# Mutating a nanobody against a Lactobacillaceae cysteine desulfurase

The starting design is a 126-residue nanobody that meets a Lactobacillaceae cysteine desulfurase with all three CDRs. Every structure and outcome here is computed, with no binding measurements involved.

Target sequence: MAYSKETTLKGDTVTYTLSPAAKKFALKDVGFNETKRGNFVLERGLDPDSPYNPKVTLKITVDADLTGFWMKALTSNGLHEVNIFELPESKGMVEQFRYNMNAMIERDILMPVAD

Starting nanobody: QVQLQESGGGLVQAGGSLRLSCAASGNIKYIAATGWYRQAPGKERELVASITGNGRTKYADSVKGRFTISRDNAKNTVYLQMNSLKPEDTAVYYCAAKVLPLGGGYGPDYKLETYWGQGTQVTVSS

Co-folded model of the target and the binder:
Amino acid sequence: MAYSKETTLKGDTVTYTLSPAAKKFALKDVGFNETKRGNFVLERGLDPDSPYNPKVTLKITVDADLTGFWMKALTSNGLHEVNIFELPESKGMVEQFRYNMNAMIERDILMPVAD
Amino acid sequence: QVQLQESGGGLVQAGGSLRLSCAASGNIKYIAATGWYRQAPGKERELVASITGNGRTKYADSVKGRFTISRDNAKNTVYLQMNSLKPEDTAVYYCAAKVLPLGGGYGPDYKLETYWGQGTQVTVSS
């Protein structure tokens, strides 16, 4: 999985970038866990009705020097990318995804890119 | 609540140089992009150059190699260095920025807001 400065989730119309002001403590505050290699990983379920057994998980990985990241919505086993914008229950999942993005924006971790 | 102030315009002979500045102030969380546009009499406003918040630049074909856009994040200021100026570069130059403002809730559907400066005249004489 290649790190990038910009990521658009499958099916999304909004592209996100790492904030130039991003700090490691802010990543930890919003729920990223630091790996042994110093990268940062966040995993969160997107199913609003099934918080303990989600069908879809948001995964975000930021590289150790905070210059790149990747982001995907995955099946719970992590094997397949899901387009949450085209699912029958998409409204609730998209709201959960945007809630997570807004938390990242508030803490200066991610920012929307102008098209 | 967000103001863009252009400066650096003026009269210059062909072959000369000018440096335009666009200073942003006010209620700013993040500037996602800043662009320089120009409008000559009788013409539509056109993009000259842009720079995104993560540093990606774009230039109109007519100015490539002559103009350079740059950014000073500490001052919320974007510059347009204009070299090898030609009479056809004569126009009012405007900066525009797509801004995520401070103080708003960022709800599920946050939006970038576009702000424009008032413009600065660049005149290139023969």
């Amino acid at each position: 999985m290649a790190y990038s400065k910009e990521t658009t989730l499958k099916g999304d119309t909004v592209t996100y970038t790492l904030s130039p002001a991003a700090k490691k403590f802010a990543l930890k505050d919003v729920g990223f866990n630091e790996t042994k290699r110093g990268n940062f990983v966040l995993e969160r379920g997107l199913d609003p009705d099934s918080p303990y057994n989600p069908k879809v998980t948001l995964k975000i990985t930021v590289d150790a020097d905070l210059t790149g990241f990747w982001m995907k919505a995955l099946t719970s086993n992590g094997l397949h990318e899901v387009n949450i914008f085209e699912l029958p229950e998409s409204k609730g999942m998209v709201e959960q995804f945007r809630y997570n993005m807004n938390a990242m924006i508030e803490r200066d971790i991610l920012m929307p890119v102008a098209d | 609540q967000v103001q863009l102030q252009e400066s650096g315009g003026g009269l210059v002979q062909a072959g000369g140089s000018l440096r335009l500045s666009c200073a942003a102030s006010g209620n700013i969380k993040y500037i996602a992009a800043t662009g320089w546009y120009r409008q000559a009499p009788g013409k539509e406003r056109e993009l000259v150059a842009s720079i995104t918040g993560n540093g990606r630049t774009k230039y109109a074909d007519s100015v490539k190699g002559r103009f350079t856009i740059s950014r000073d994040n500490a001052k919320n200021t974007v510059y347009l260095q204009m070299n090898s100026l030609k009479p056809e570069d004569t126009a009012v130059y405007y900066c525009a920025a797509k801004v995520l403002p401070l103080g708003g809730g960022y709800g599920p559907d946050y939006k970038l807001e576009t702000y424009w400066g008032q413009g600065t005249q660049v005149t290139v004489s023969s």

Numbering is sequential along each chain. In CDR1, K29 forms a salt bridge with target D108 and hydrogen bonds to the target backbone at I105 and E106, while Y30 rests on target M111. In CDR2, N54 hydrogen bonds to target E6 and T17, and R56 pairs with that same glutamate. In CDR3, Y106, G107 and P108 lie along a target helix, Y110 sits against target Y16, I105 and P112, and K98 and L112 touch target A114.

Each round mutates the parent, meaning the best design so far.

## Round 1: Y30F+A33F+N54L

Predicted affinity after Y30F+A33F+N54L is reduced, and no reliable pose emerges. N54L removes the amide that bonds to target E6 and T17, A33F adds bulk near target A114, and Y30F drops a hydroxyl. Lost bonds or crowding could be responsible.

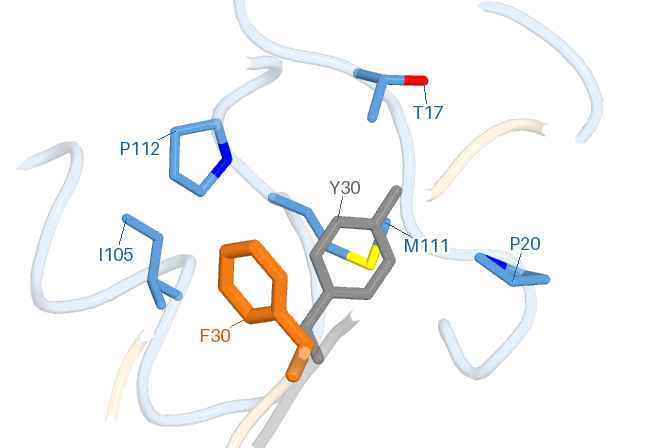
Y30F near target I105, M111 and P112, with the old side chain gray, the new one orange and target residues blue. Throughout, dashed lines are the polar contacts of just the one model drawn; the text counts only contacts that most of the models share.

## Round 2: A32S+L112F

Relative to the parent, A32S+L112F is predicted to bind far better. Binder A32 only grazes the target, whereas serine hydrogen bonds to the backbone of target A114. Binder F112 extends leucine's contact with target A114 across P112 and V113 too. A broad ring plausibly suits this nonpolar stretch, though either mutation could drive the gain. Both carry forward.

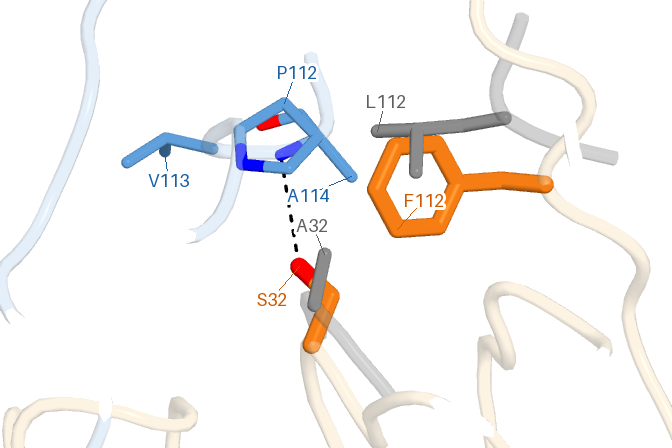
L112F and A32S beside target P112, V113 and A114.

## Round 3: Y30F+S32R+N54Y

Against the parent, Y30F+S32R+N54Y ranks far lower for predicted binding. Binder R32 gives up serine's backbone bond and lies on target M111, while F30 loses steady contact. Binder Y54 finds target K5, T17, L18 and P20, but K29 loses its bonds to the helix. The new contacts apparently cannot compensate for an unsettled CDR1.

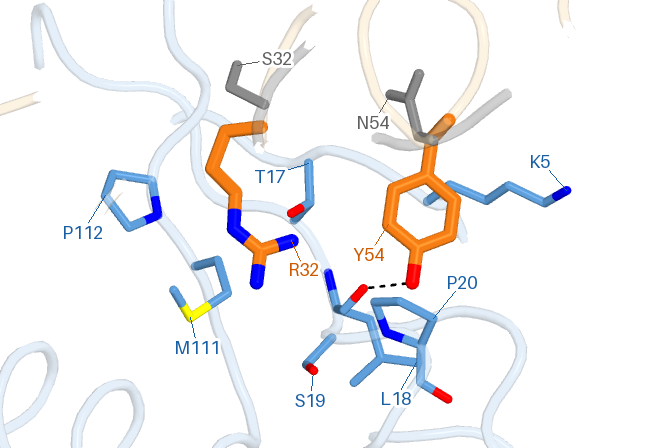
N54Y and S32R with target K5, T17, L18, P20 and M111.

## Round 4: S32I+G107P+F112Y

Modelled affinity drops after S32I+G107P+F112Y, and the pose shifts. Binder I32 touches target P112 and A114 but has no hydroxyl to bond with. Binder Y112 leaves that stretch for target V14, and P107 meets target F85. Giving up the round 2 contacts may be the cost.

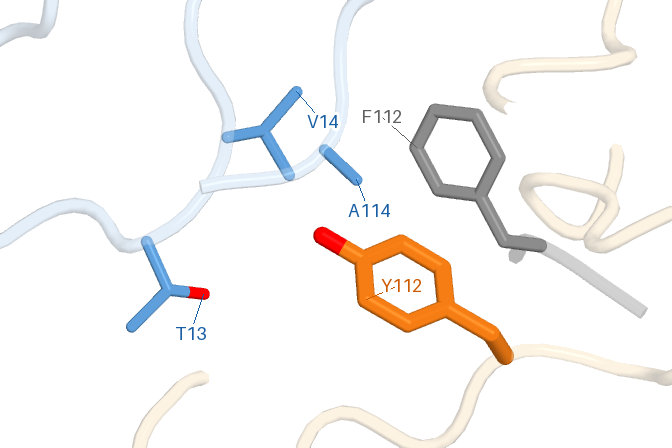
F112Y near target T13, V14 and A114, with the old binder laid onto the new pose.

## Round 5: N54K+Y110L

Compared with the parent, N54K+Y110L is expected to bind far worse, and it cannot be placed with confidence. The parent's Y110 lies against target V14, Y16, I105 and P112 and hydrogen bonds to Y16. Leucine lacks both ring and hydroxyl, and lysine may not reproduce binder N54's bond to target E6, despite its complementary charge.

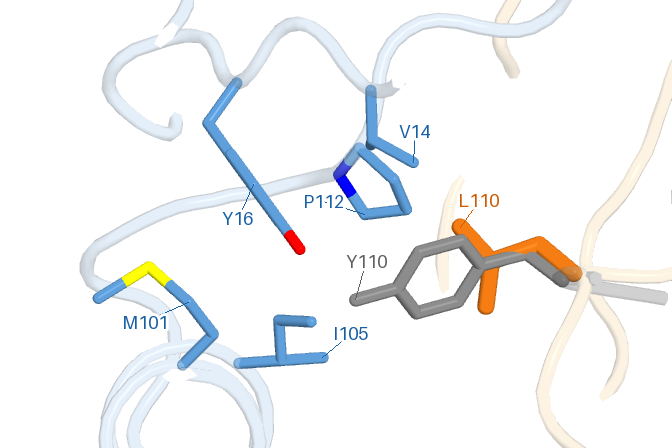
Y110L among target V14, Y16, I105 and P112, with the variant laid onto the parent's pose.

## Round 6: S32I+G107Q+F112W

S32I+G107Q+F112W ranks far below the parent in computed binding. The nanobody sits differently, with I32 along target P112 to A114 and neither Q107 nor W112 in lasting contact. Tryptophan may be too large for phenylalanine's place, although serine's hydrogen bond is lost as well.

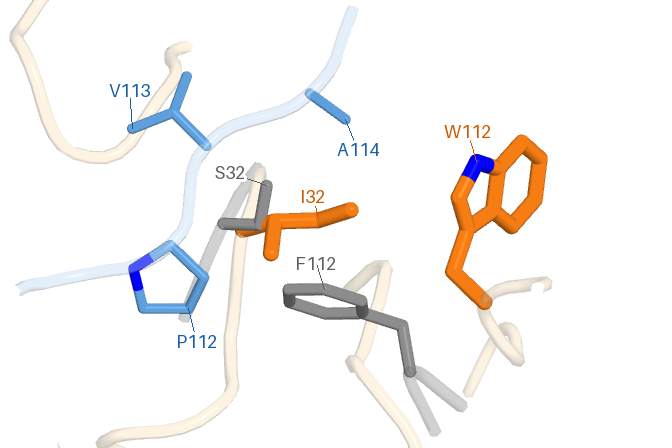
F112W and S32I near target P112, V113 and A114, with the old binder laid onto the new pose.

## Round 7: G107I+P108T+F112Q

Predicted affinity is lower after G107I+P108T+F112Q. In a different pose, binder I107 reaches target S90 and K91, T108 has no stable partner, and Q112 only brushes target A114. A polar amide is probably a poor substitute for the ring on this nonpolar surface.

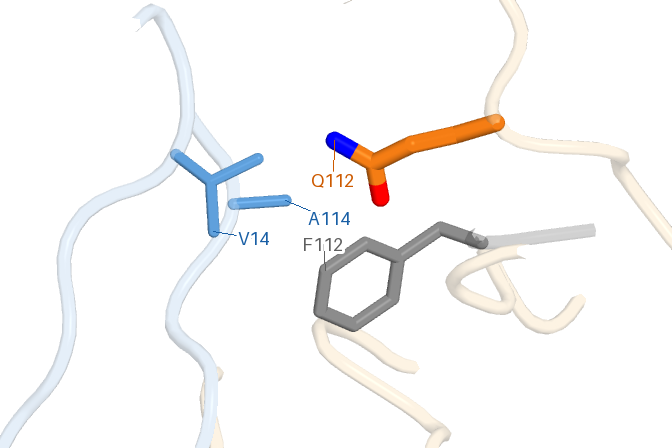
F112Q near target V14 and A114, with the old binder laid onto the new pose.

## Round 8: Y30F+G53S+K111S

Relative to the parent, Y30F+G53S+K111S is predicted to bind better. The pose shifts, moving the ring at binder position 30 from target M111 to N102, I105 and E106. Where glycine made no lasting contact, binder S53 touches target M111 and bonds to the backbone of P112. Binder S32 trades its hydrogen bond for closer packing, and position 111 stays off the interface.

S53 is an attractive explanation, but its effect is not isolated. All three mutations carry forward.

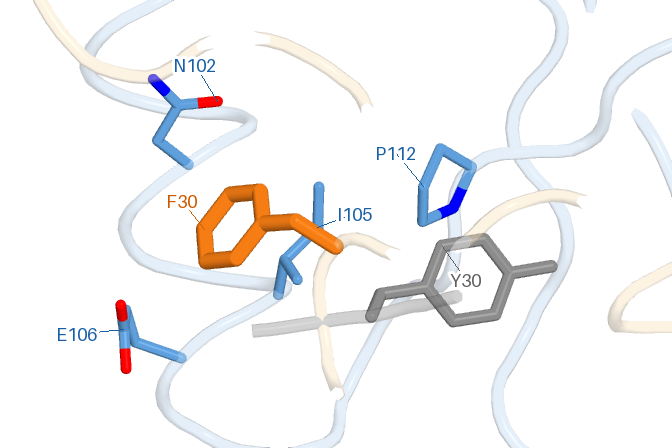
Y30F beside target N102, I105 and E106, with the old binder laid onto the new pose.

## Round 9: I28T+S32T+F112R

Benchmarked against the new parent, I28T+S32T+F112R ranks lower for predicted binding. Binder T32 keeps serine's contacts, and T28 stays clear of the target. Binder R112 bonds to the target backbone at A114 and D115 but no longer covers P112 and V113, suggesting that coverage matters more than the added bonds.

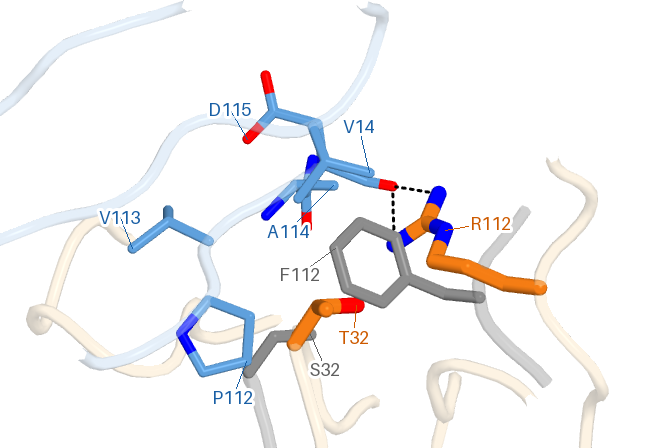
S32T and F112R with target V14 and P112 to D115.

## Round 10: F30L+T52V

Computed affinity falls after F30L+T52V. Binder L30 keeps target I105 but loses N102 and E106, while V52, like threonine, only skims the surface. Leucine probably spans the helix less well than a ring, though binder S53, N54 and Y110 also lose contacts.

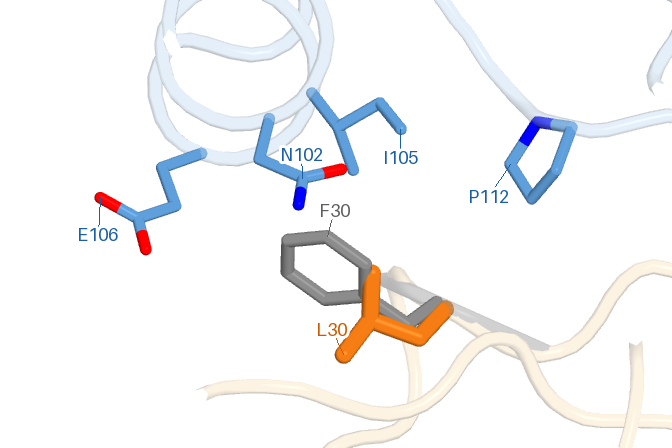
F30L against target N102, I105 and E106.

## Round 11: K29Y+Y106H

Next to the parent, K29Y+Y106H is expected to bind far worse. Binder Y29 still touches target D108 but loses the salt bridge and the backbone bond to target E106. Binder H106 lies on target K91 and E95, giving up tyrosine's contact with R98 and bond to N102. Both changes plausibly loosen the hold on the helix.

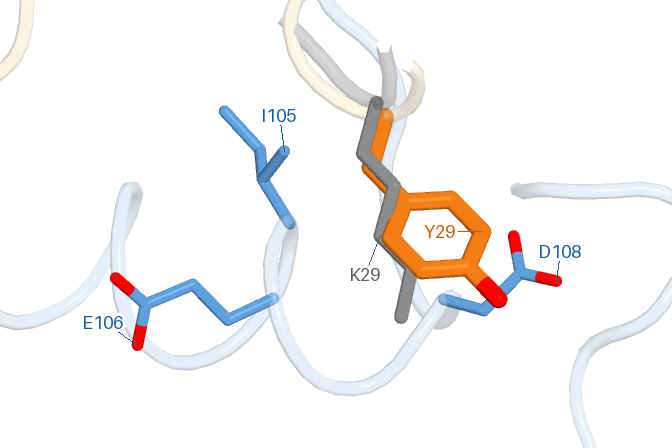
K29Y beside target I105, E106 and D108.

## Round 12: S32H+A33L+Y110V

S32H+A33L+Y110V ranks far lower than the parent for modelled binding and yields no trustworthy pose. The larger CDR1 side chains may crowd target P112 to A114, while valine is probably too short to replace binder Y110 against target V14 and R98.

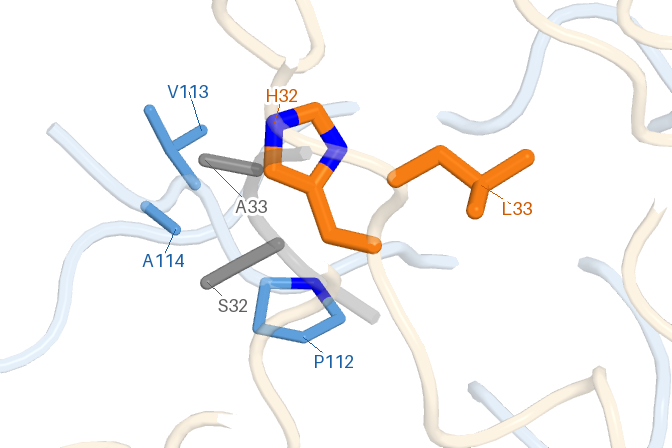
S32H and A33L near target P112, V113 and A114.

## Round 13: S32T+T52G+T114I

Predicted affinity is reduced after S32T+T52G+T114I. Binder T32 keeps the same partners, and neither G52 nor I114 engages the target, so the mutated sites explain little. The cost may be indirect, since binder K29, S53 and F112 lose packing against target E106, M111 and V113, respectively.

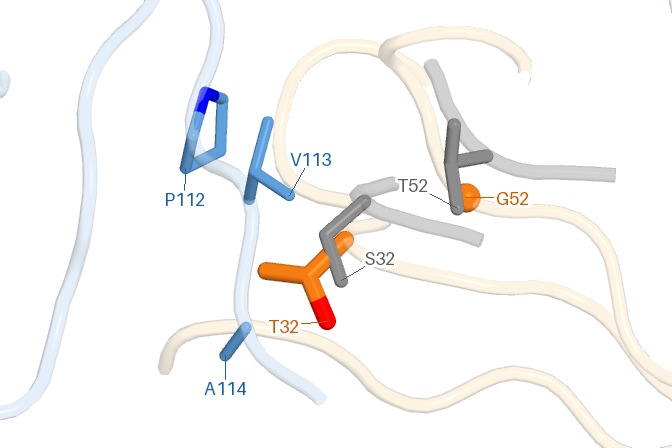
S32T and T52G near target P112, V113 and A114.

## Round 14: L100W+Y106D+F112M

Relative to the parent, L100W+Y106D+F112M is predicted to bind far worse, and its placement is uncertain. Tryptophan may overfill binder L100's spot on target V14 and P112. Aspartate puts a negative charge where tyrosine lay against target E95 and R98, and methionine replaces the ring covering target P112 to A114. Any of these could hurt.

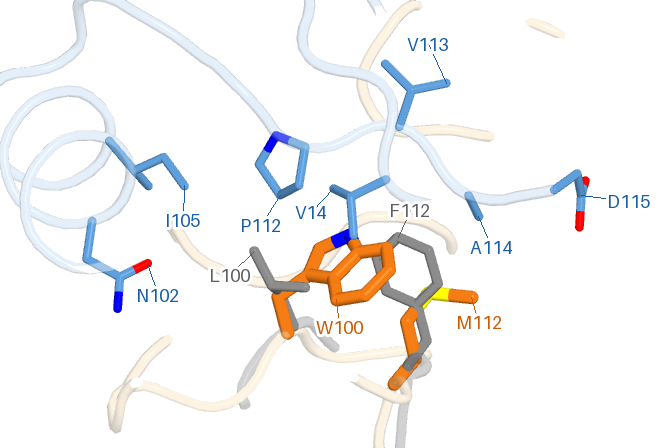
L100W and F112M with target V14, I105 and P112 to D115.

## Round 15: S53Y+F112I

Against the parent, S53Y+F112I ranks far lower for computed binding. Binder Y53 moves to target T17 and P20, losing serine's backbone bond, and I112 holds only target P112. The pose shifts and binder K29 lets go of target E106, perhaps because tyrosine cannot fit where serine sits.

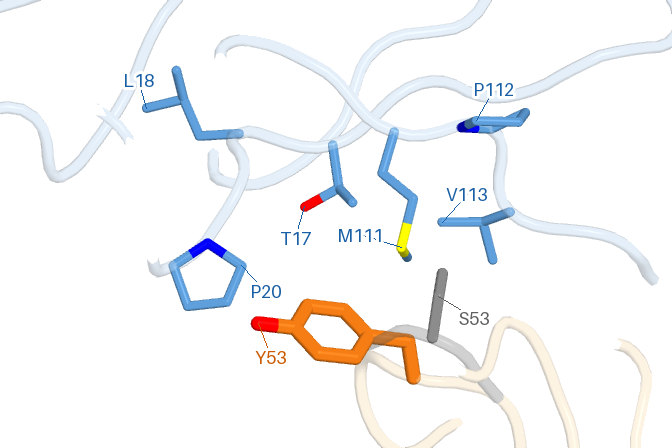
S53Y among target T17, P20, M111 and P112.

## Round 16: I28T+F30Y+T52G

Predicted affinity improves after I28T+F30Y+T52G. The restored binder Y30 keeps phenylalanine's contacts with target N102, I105 and E106 and adds a hydrogen bond to E106. Neither T28 nor G52 has a steady target partner, and each appeared in an earlier losing variant. That points to the hydroxyl, although effects on loop shape remain possible. All three carry forward.

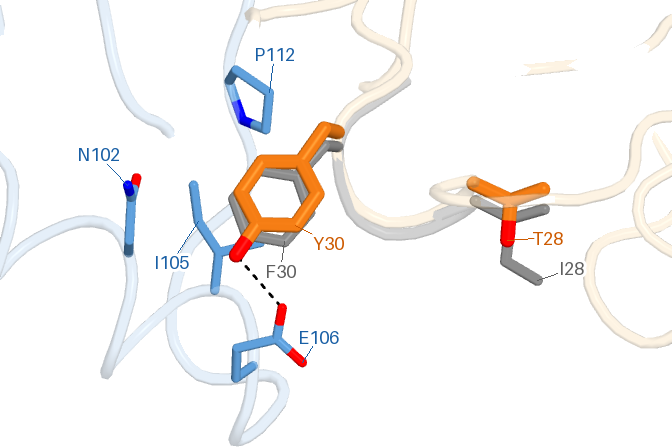
F30Y and I28T with target N102, I105 and E106.

## Round 17: Y30L+Y106E+F112M

Compared with this parent, Y30L+Y106E+F112M is expected to bind far worse. Binder L30 retains only target I105, the new glutamate makes no lasting contact, and M112 merely grazes the surface. The combined loss of aromatic packing and the tyrosines' hydrogen bonds is the likely cause.

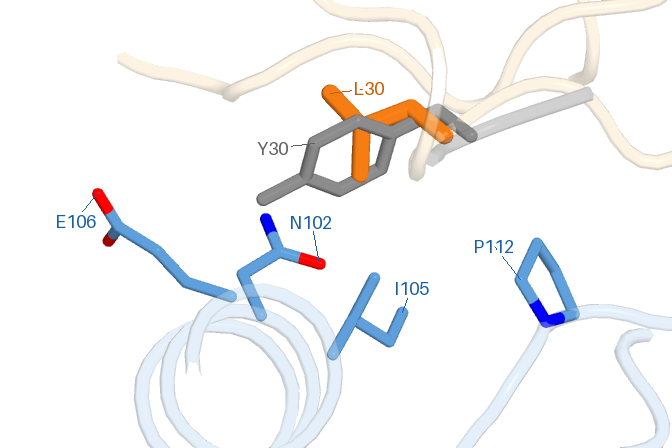
Y30L against target N102, I105 and E106.

## The final design

The best design overall comes from round 16 and is predicted to bind far better than the start, with a confidently modelled interface. It carries I28T+A32S+T52G+G53S+K111S+L112F, with position 30 back at tyrosine.

Final nanobody: QVQLQESGGGLVQAGGSLRLSCAASGNTKYISATGWYRQAPGKERELVASIGSNGRTKYADSVKGRFTISRDNAKNTVYLQMNSLKPEDTAVYYCAAKVLPLGGGYGPDYSFETYWGQGTQVTVSS

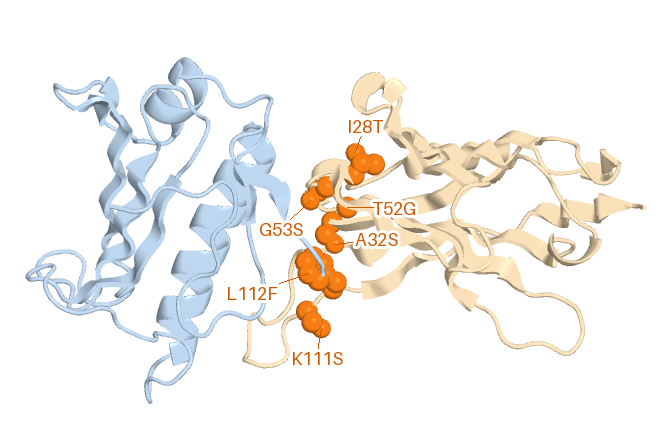
The final complex, with the target pale blue, the binder pale orange and side chains that differ from the start as orange spheres.

## What this target wants from a binder

Along target M111 to A114, the predictions favor phenylalanine at binder position 112 and small serines at 32 and 53, with S53 bonding to the backbone. On the helix they favor tyrosines that both pack and hydrogen bond: binder Y30 to target E106, and binder Y106 to target N102. Binder K29 supplies a positive charge for target D108.

The favored design also keeps binder L100 and Y110 against target V14, and polar N54 and positive R56 facing target E6. Binder T28, G52 and S111 make no steady contact and may simply be passengers.

The predictions argue against bulk at binder positions 32, 33 and 53, against removing the ring at 30 or the charge at 29, and against replacing Y106, Y110 or F112. Because the mutations always come in groups, these preferences are inferences. New contacts alone are a poor guide, since several losing variants gain some while giving up established ones.